A phenylalanine on one of the target's helices lay where three strands of the binder came together, touched by a side chain from each. The target was 4-hydroxybenzoyl-CoA thioesterase from Burkholderiales, and its partner was a 72-residue minibinder. All structures and effects described here came from computation, and none from experiment.

The target sequence: MTHSEIAANTRQRFERPLRIRFGHCDPAGIVFFPQYFIMLNGLVEDWVTEGLGVSYAELLGPRRIGLPTVSLSSDFKSVSRMGDDVTLGLELAHLGTRSLTVAMDCRGADGELRMSAQQVIVCTSLDSHRAITMPPDLRSALEAFAQPVTGQ

The starting binder: GLVVEASLEKEGDGYHFEATVRDEDVENNDDDLPNVNVDVFAATIDGQRYLVVIATLYTDEGIEIRLFYFAQ

In silico complex, binder last:
Amino acid sequence: MTHSEIAANTRQRFERPLRIRFGHCDPAGIVFFPQYFIMLNGLVEDWVTEGLGVSYAELLGPRRIGLPTVSLSSDFKSVSRMGDDVTLGLELAHLGTRSLTVAMDCRGADGELRMSAQQVIVCTSLDSHRAITMPPDLRSALEAFAQPVTGQ
Amino acid sequence: GLVVEASLEKEGDGYHFEATVRDEDVENNDDDLPNVNVDVFAATIDGQRYLVVIATLYTDEGIEIRLFYFAQ
């Protein structure tokens, strides 16, 4: 049950607004698509800290726990332009013992999909650089986030 | 050892990107995943724009870097 994929239409969603800035764009004012990965890295950090209630800085610092990426897949569908107000979204697609998969996207103000990504993250000791079982507080928060959305 | 695979392909009017690291010496690595990190970013070199993939591999002998790049 809990080692499998989470049904897409039941997923909880964590969102953050973002304004497309000059530094994201090529000279034509269009986002250079690899810049989305920097935006999504920020979304993951915000999700762990704000969404899951587990400080990302404390995980990596005193707790010596990393969340490195081992697999990344993305599609770039339509352009974003300098000054656009977009929304970054994150859903949990799969929760394993030592890994998790997040599905993320960037949408324009009208809801148009700009890009999407799926990322496999592994809970890792920063001392050994090996996968570890998620600590109880992170595991509990992820399990709560994995619960189906009620009343859709 | 560790194998790093990356691709960028045009799909209609957009692009599809994948990057994955796996350990070819580990047959069943469902919960024993590679000791790596994948970073993806933009670079401009001599006026040409690239998507750059850096895989950092943590080995017993130290840190290894694998680099991939795709011209726009």
């Amino acid at each position: 049950m809990t080692h499998s994929e989470i049904a897409a239409n039941t997923r909880q969603r964590f969102e953050r607004p973002l304004r497309i800035r000059f530094g994201h764009c090529d000279p034509a004012g269009i986002v250079f698509f690899p810049q989305y990965f920097i935006m999504l890295n920020g979304l993951v950090e915000d999700w762990v800290t704000e969404g899951l209630g587990v400080s990302y800085a404390e995980l990596l610092g005193p707790r010596r726990i990393g969340l490195p990426t081992v697999s990344l897949s993305s599609d770039f569908k339509s352009v974003s332009r300098m000054g656009d107000d977009v929304t970054l979204g994150l859903e949990l697609a799969h929760l394993g013992t030592r890994s998790l998969t997040v599905a993320m996207d960037c949408r324009g103000a009208d809801g148009e999909l700009r890009m999407s990504a799926q990322q496999v993250i592994v809970c890792t000791s920063l001392d050994s650089h090996r996968a570890i079982t998620m600590p109880p507080d992170l595991r509990s928060a992820l399990e709560a986030f994995a619960q189906p959305v009620t009343g859709q | 050892g560790l194998v790093v695979e990356a691709s960028l392909e045009k799909e209609g009017d957009g692009y599809h990107f994948e990057a994955t690291v796996r350990d070819e010496d580990v047959e069943n690595n469902d919960d024993d995943l590679p000791n790596v990190n994948v970073d993806v970013f933009a670079a401009t070199i001599d006026g040409q724009r690239y998507l750059v993939v850096i895989a950092t591999l943590y080995t017993d002998e130290g840190i290894e870097i694998r680099l991939f790049y795709f011209a726009q």

That phenylalanine was Phe33, and around it sat the binder's Leu8, Tyr15 and Leu51. Nearby, the binder's second strand paired, backbone to backbone, with the target strand running from Val70 to Phe76. Each step began from the parent sequence, meaning the best design so far.

The first mutation was V38I, in the binder's third strand, and predicted affinity rose. Valine had offered a backbone hydrogen bond to the target's Thr69. Isoleucine kept it and also packed against Thr69 and Val70, so its extra carbon probably reached surface that valine could not. Ile38 was carried forward.

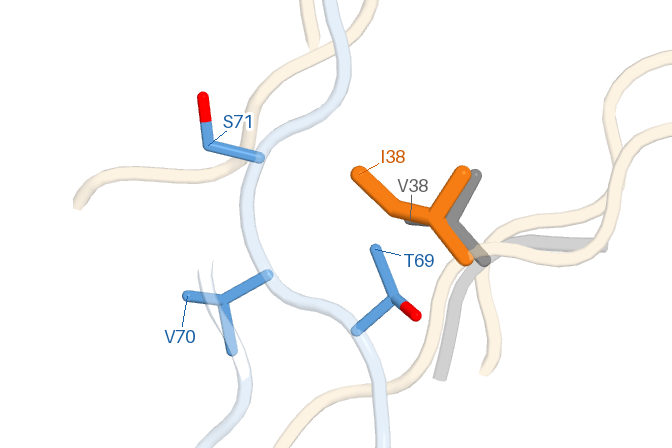
V38I beside target Thr69, Val70 and Ser71, with the old side chain gray, the new one orange and target residues blue. The close-ups each come from a single predicted structure, whose polar contacts are dashed; the text goes by what most predictions agree on, which may be fewer bonds.

R49T and L51E, both in the fourth strand, together scored far below the parent sequence. Arg49 had rested against the target's Asp26 and Phe32, whereas threonine reached only Phe32. Glutamate stayed on the target's Phe33 and Pro34, where leucine had been. Either the loss of a positive charge near an aspartate or the arrival of an acid on a nonpolar patch could have been responsible.

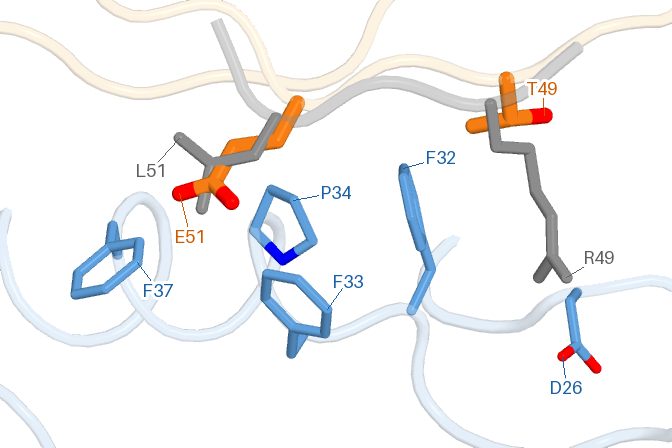
R49T and L51E with target Asp26, Phe32, Phe33, Pro34 and Phe37.

R22Y, in the second strand, left predicted affinity about where it was. Neither arginine nor tyrosine made lasting contact with the target, which may be why so different a side chain mattered so little. Like every neutral mutation, it was set aside.

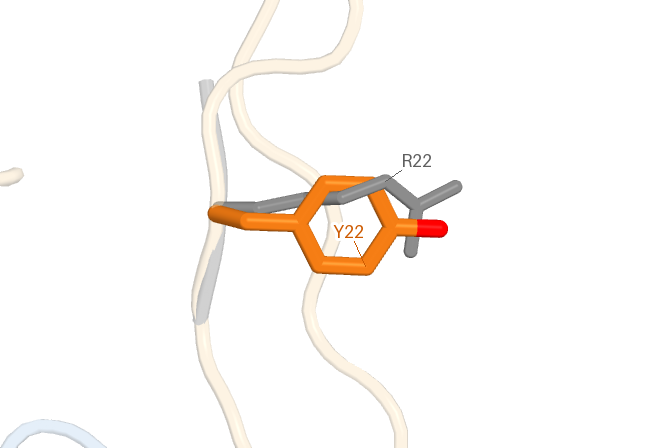
R22Y, with no target residue near enough to be drawn.

The pair I38T and R49M was strongly disfavored by the calculation. The binder could not be placed reliably, so there were no new contacts to interpret. In the parent sequence, Ile38 had lain against the target's Thr69 and Val70, and Arg49 against Asp26 and Phe32. Threonine offered less nonpolar surface and methionine lacked the charge, but their effects could not be separated.

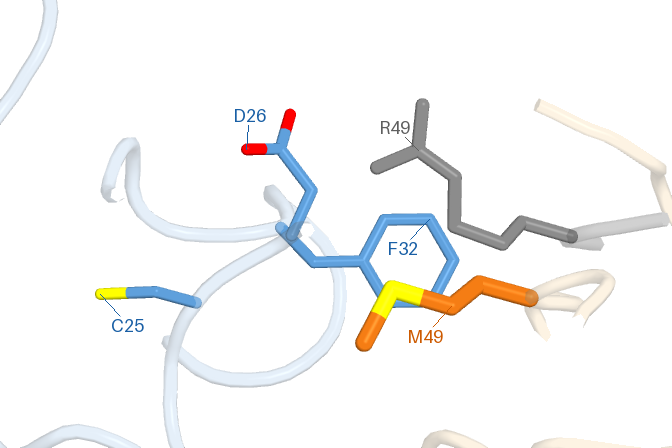
R49M with target Cys25, Asp26 and Phe32.

With F41D, in the third strand, the predicted effect was neutral. Phenylalanine had only grazed the target's Pro34, and aspartate only grazed Pro34 and Ile38 of the same target helix. This position apparently sat far enough toward the rim to accept a charge.

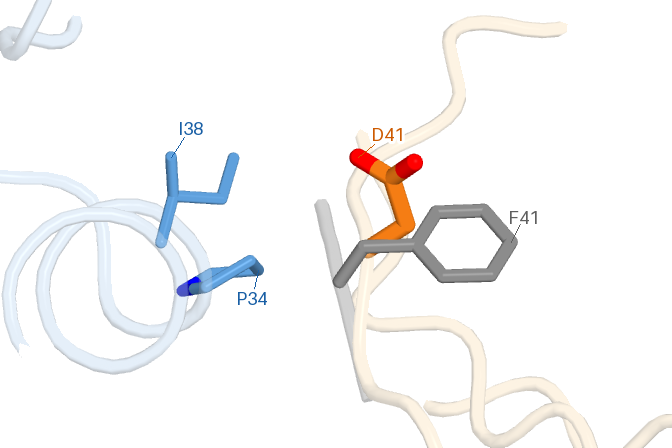
F41D near target Pro34 and Ile38.

Next came V36A, at the start of the third strand, and predicted affinity was higher. Valine had pressed on the target's Val70, which alanine hardly reached. However, the binder's Pro34 now settled on Val70, and its Leu33 gained the target's Arg98 and Ala131. The smaller residue seemed to let the preceding loop move in, outweighing a lost hydrogen bond from binder Asn35 to target His129 and lost packing of binder Ile38 on Thr69. Ala36 joined the parent sequence.

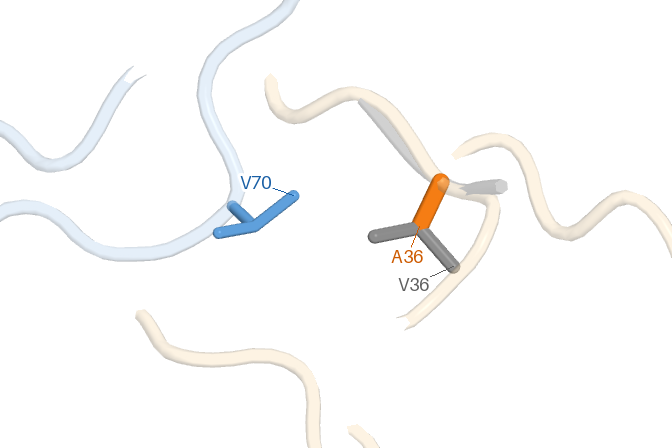
V36A next to target Val70.

After A19M, in the second strand, predicted affinity fell sharply. The backbone hydrogen bond to the target's Leu72 survived, but methionine added no packing of its own. Meanwhile, the binder's Glu18 lost contact with target Ser73, and its Val40 with Leu72. The long side chain may have disturbed the fit around the paired strands, although the Val40 contact had also vanished in neutral steps.

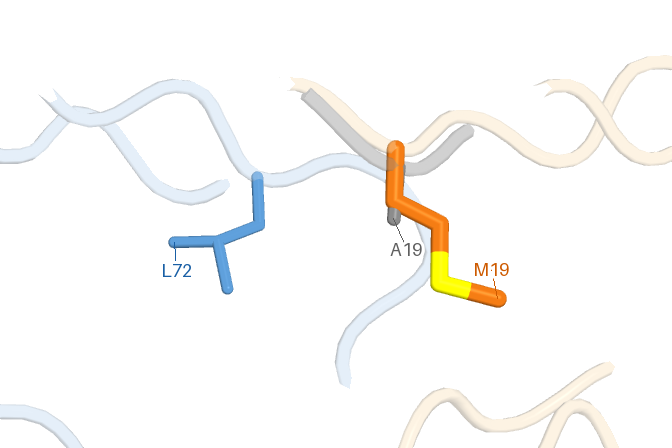
A19M opposite target Leu72.

N35D, in the loop before the third strand, scored level with the parent sequence. Both side chains lay against the target's His129 and Arg130, and aspartate added a salt bridge to the arginine. Perhaps that attraction only repaid the cost of pulling water away from the charges.

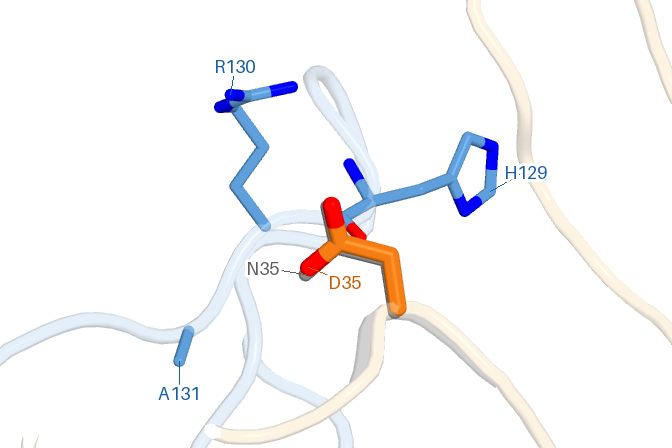
N35D with target His129, Arg130 and Ala131.

For L8F with A19K, the predicted effect was strongly negative, and no trustworthy arrangement of the complex emerged. Leu8, in the first strand, had touched the target's Phe33, while Ala19 had paired with Leu72. A long lysine might have caused the same trouble as methionine, but crowding by the new aromatic ring could not be excluded.

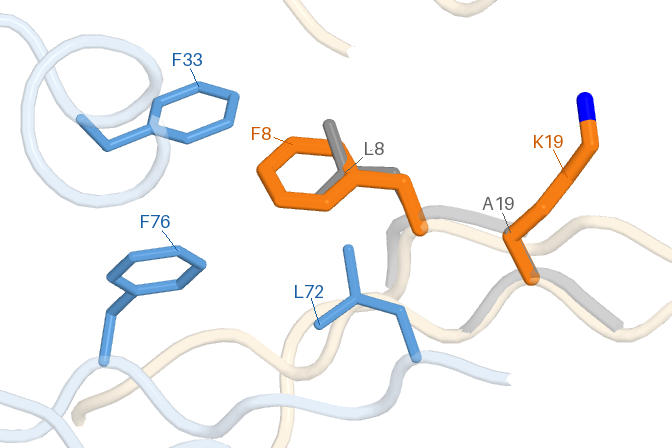
L8F and A19K with target Phe33, Leu72 and Phe76.

E11R, in the first strand, made no appreciable difference to predicted affinity. Glutamate had sat near another negative charge, the target's Asp75. Arginine removed that pairing but scarcely met the aspartate, suggesting that the repulsion had been mild.

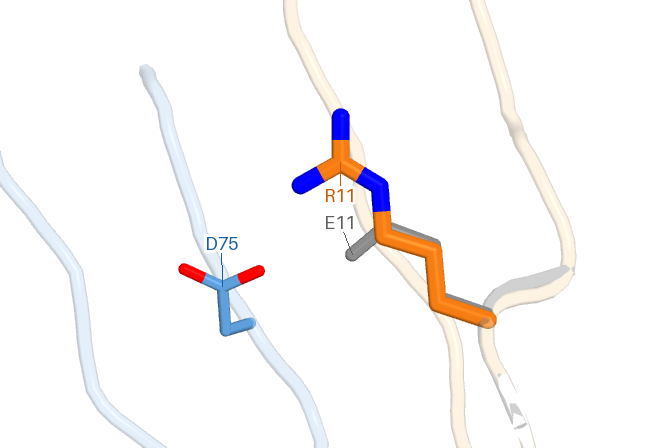
E11R near target Asp75.

A42P and L67E came in together and were favored by the calculation. In the third strand, Ala42 had contacted the target's Phe32 and Pro34. Proline kept both and extended to the target's Gln35 and Ile38, its compact nonpolar ring lying against the helix. Position 67, in the fifth strand, had no persistent target contact before or after. Proline was thus the likelier contributor, though it was never tested alone, and both mutations were kept.

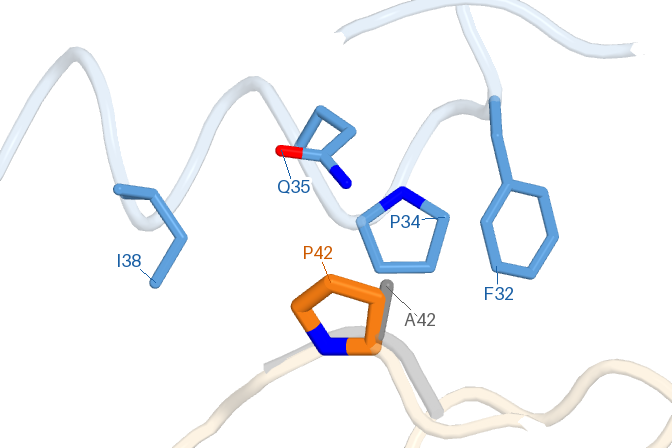
A42P with target Phe32, Pro34, Gln35 and Ile38.

Predicted affinity held steady with R49K. Lysine stayed against the target's Phe32 but gave up arginine's contact with Asp26, so that contact appeared dispensable. Unlike threonine and methionine, lysine preserved the positive charge. That may have mattered, although those earlier replacements each came with a second mutation.

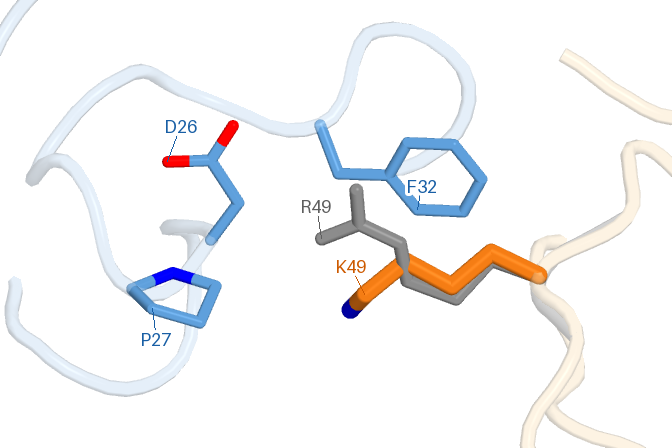
R49K with target Asp26, Pro27 and Phe32.

D30P, in the loop between the second and third strands, was neither favored nor disfavored by the calculation. Neither residue engaged the target consistently. The binder's Leu33 regained a contact with target Ala131, lost in the A42P and L67E step, without evident benefit.

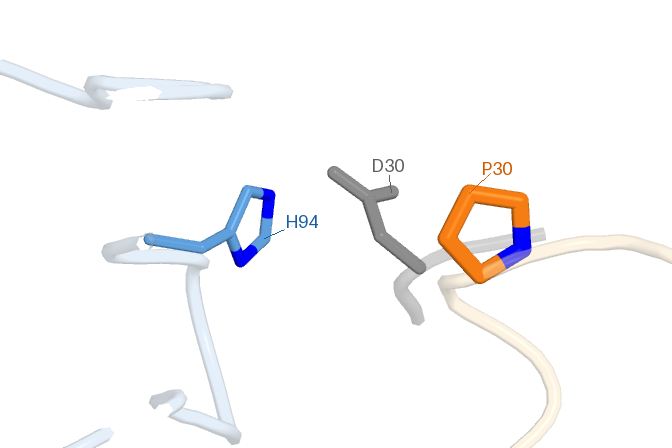
D30P near target His94.

D32N and N37K together scored above the parent sequence and were carried forward. Loop position 32 only brushed the target's Arg98, before and after. In the third strand, Lys37 kept asparagine's packing on target Pro68 but lost its hydrogen bond to the backbone of Thr69, so the mutated residues' own contacts did not explain the gain. Elsewhere, binder Asp31 released Arg98, while Asp30 came against the target's Gly96 and Thr97 and hydrogen-bonded to the latter's backbone. A repositioned loop was a plausible cause, attributable to neither mutation alone.

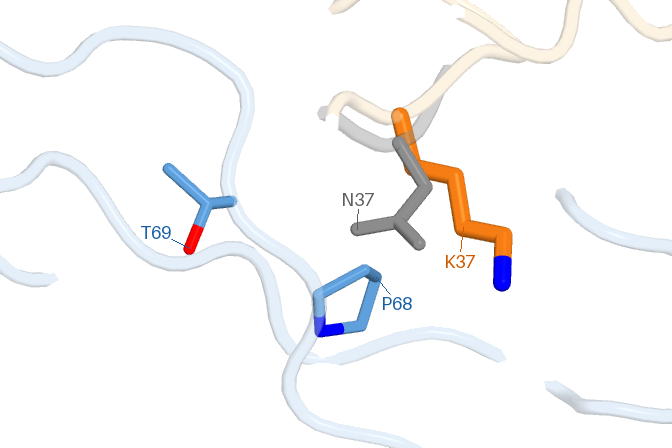
N37K beside target Pro68 and Thr69.

With G14F and A19L, both in the second strand, predicted affinity was lower. Glycine had barely reached the target's Phe76, whereas phenylalanine leaned on Lys77. Leucine kept the backbone bond to target Leu72 but, like methionine, added no packing. The earlier results cast suspicion on position 19, without clearing the phenylalanine.

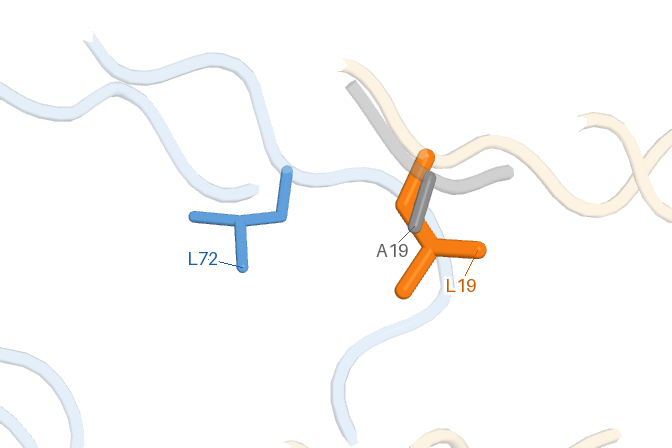
A19L opposite target Leu72.

A19I on its own left predicted affinity essentially unchanged. Isoleucine held the same backbone bond and also packed against the target's Leu72. Size alone therefore could not explain this position. Isoleucine branches close to the backbone, a shape that suits strands, and it probably fitted where methionine did not.

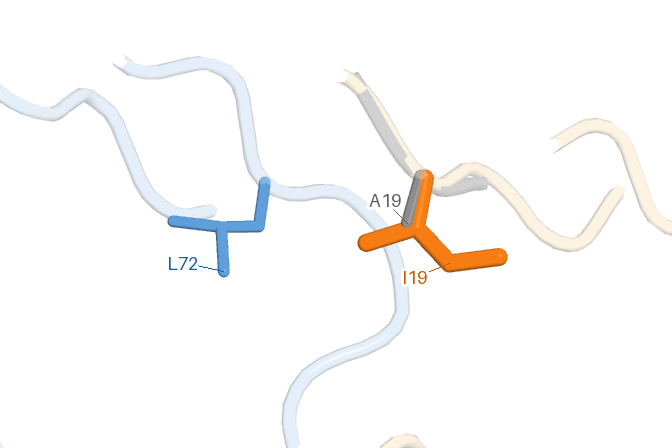
A19I opposite target Leu72.

The best design overall was therefore the one reached with D32N and N37K, which also carried V36A, V38I, A42P and L67E. Its predicted affinity was far higher than that of the starting binder, and its interface was modelled with confidence.

Its sequence: GLVVEASLEKEGDGYHFEATVRDEDVENNDDNLPNAKIDVFPATIDGQRYLVVIATLYTDEGIEIREFYFAQ

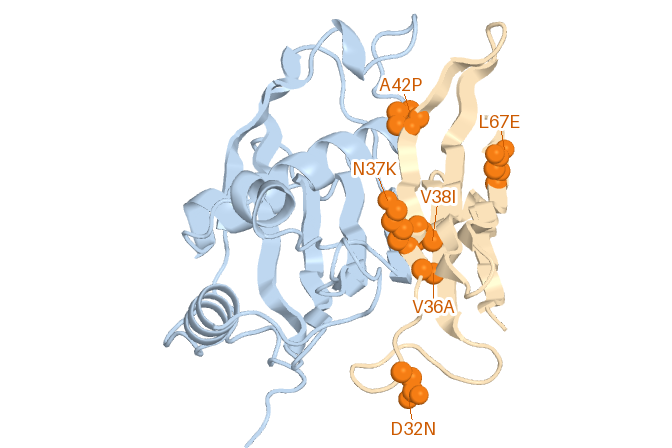
The whole final complex, with the target pale blue, the binder pale orange and side chains that differ from the start as orange spheres.

So what did this target want from a binder? The predictions favored designs that kept the second strand paired with target Val70 through Phe76, using the backbones of binder Tyr15, Phe17, Ala19 and Val21. Around that pairing, the binder's Leu8, Tyr15, Phe17, Val40 and Leu51 laid nonpolar surface over the target's Phe33 and Phe37, though none of these was varied alone. Isoleucine was favored over valine at binder position 38, and alanine over valine at 36, where it apparently left room for the loop bearing Leu33 and Pro34. Proline at 42, asparagine at 32 and lysine at 37 were favored only as members of pairs. Position 19 accepted alanine or isoleucine, and position 49 a long, positive arginine or lysine.

The calculations argued most directly against methionine at 19. With less certainty, because the mutations came in pairs, they also argued against leucine or lysine there, threonine at 38, an uncharged residue at 49 and an acid at 51. Adjusting single charges at the rim brought no predicted gain, even when it produced a salt bridge.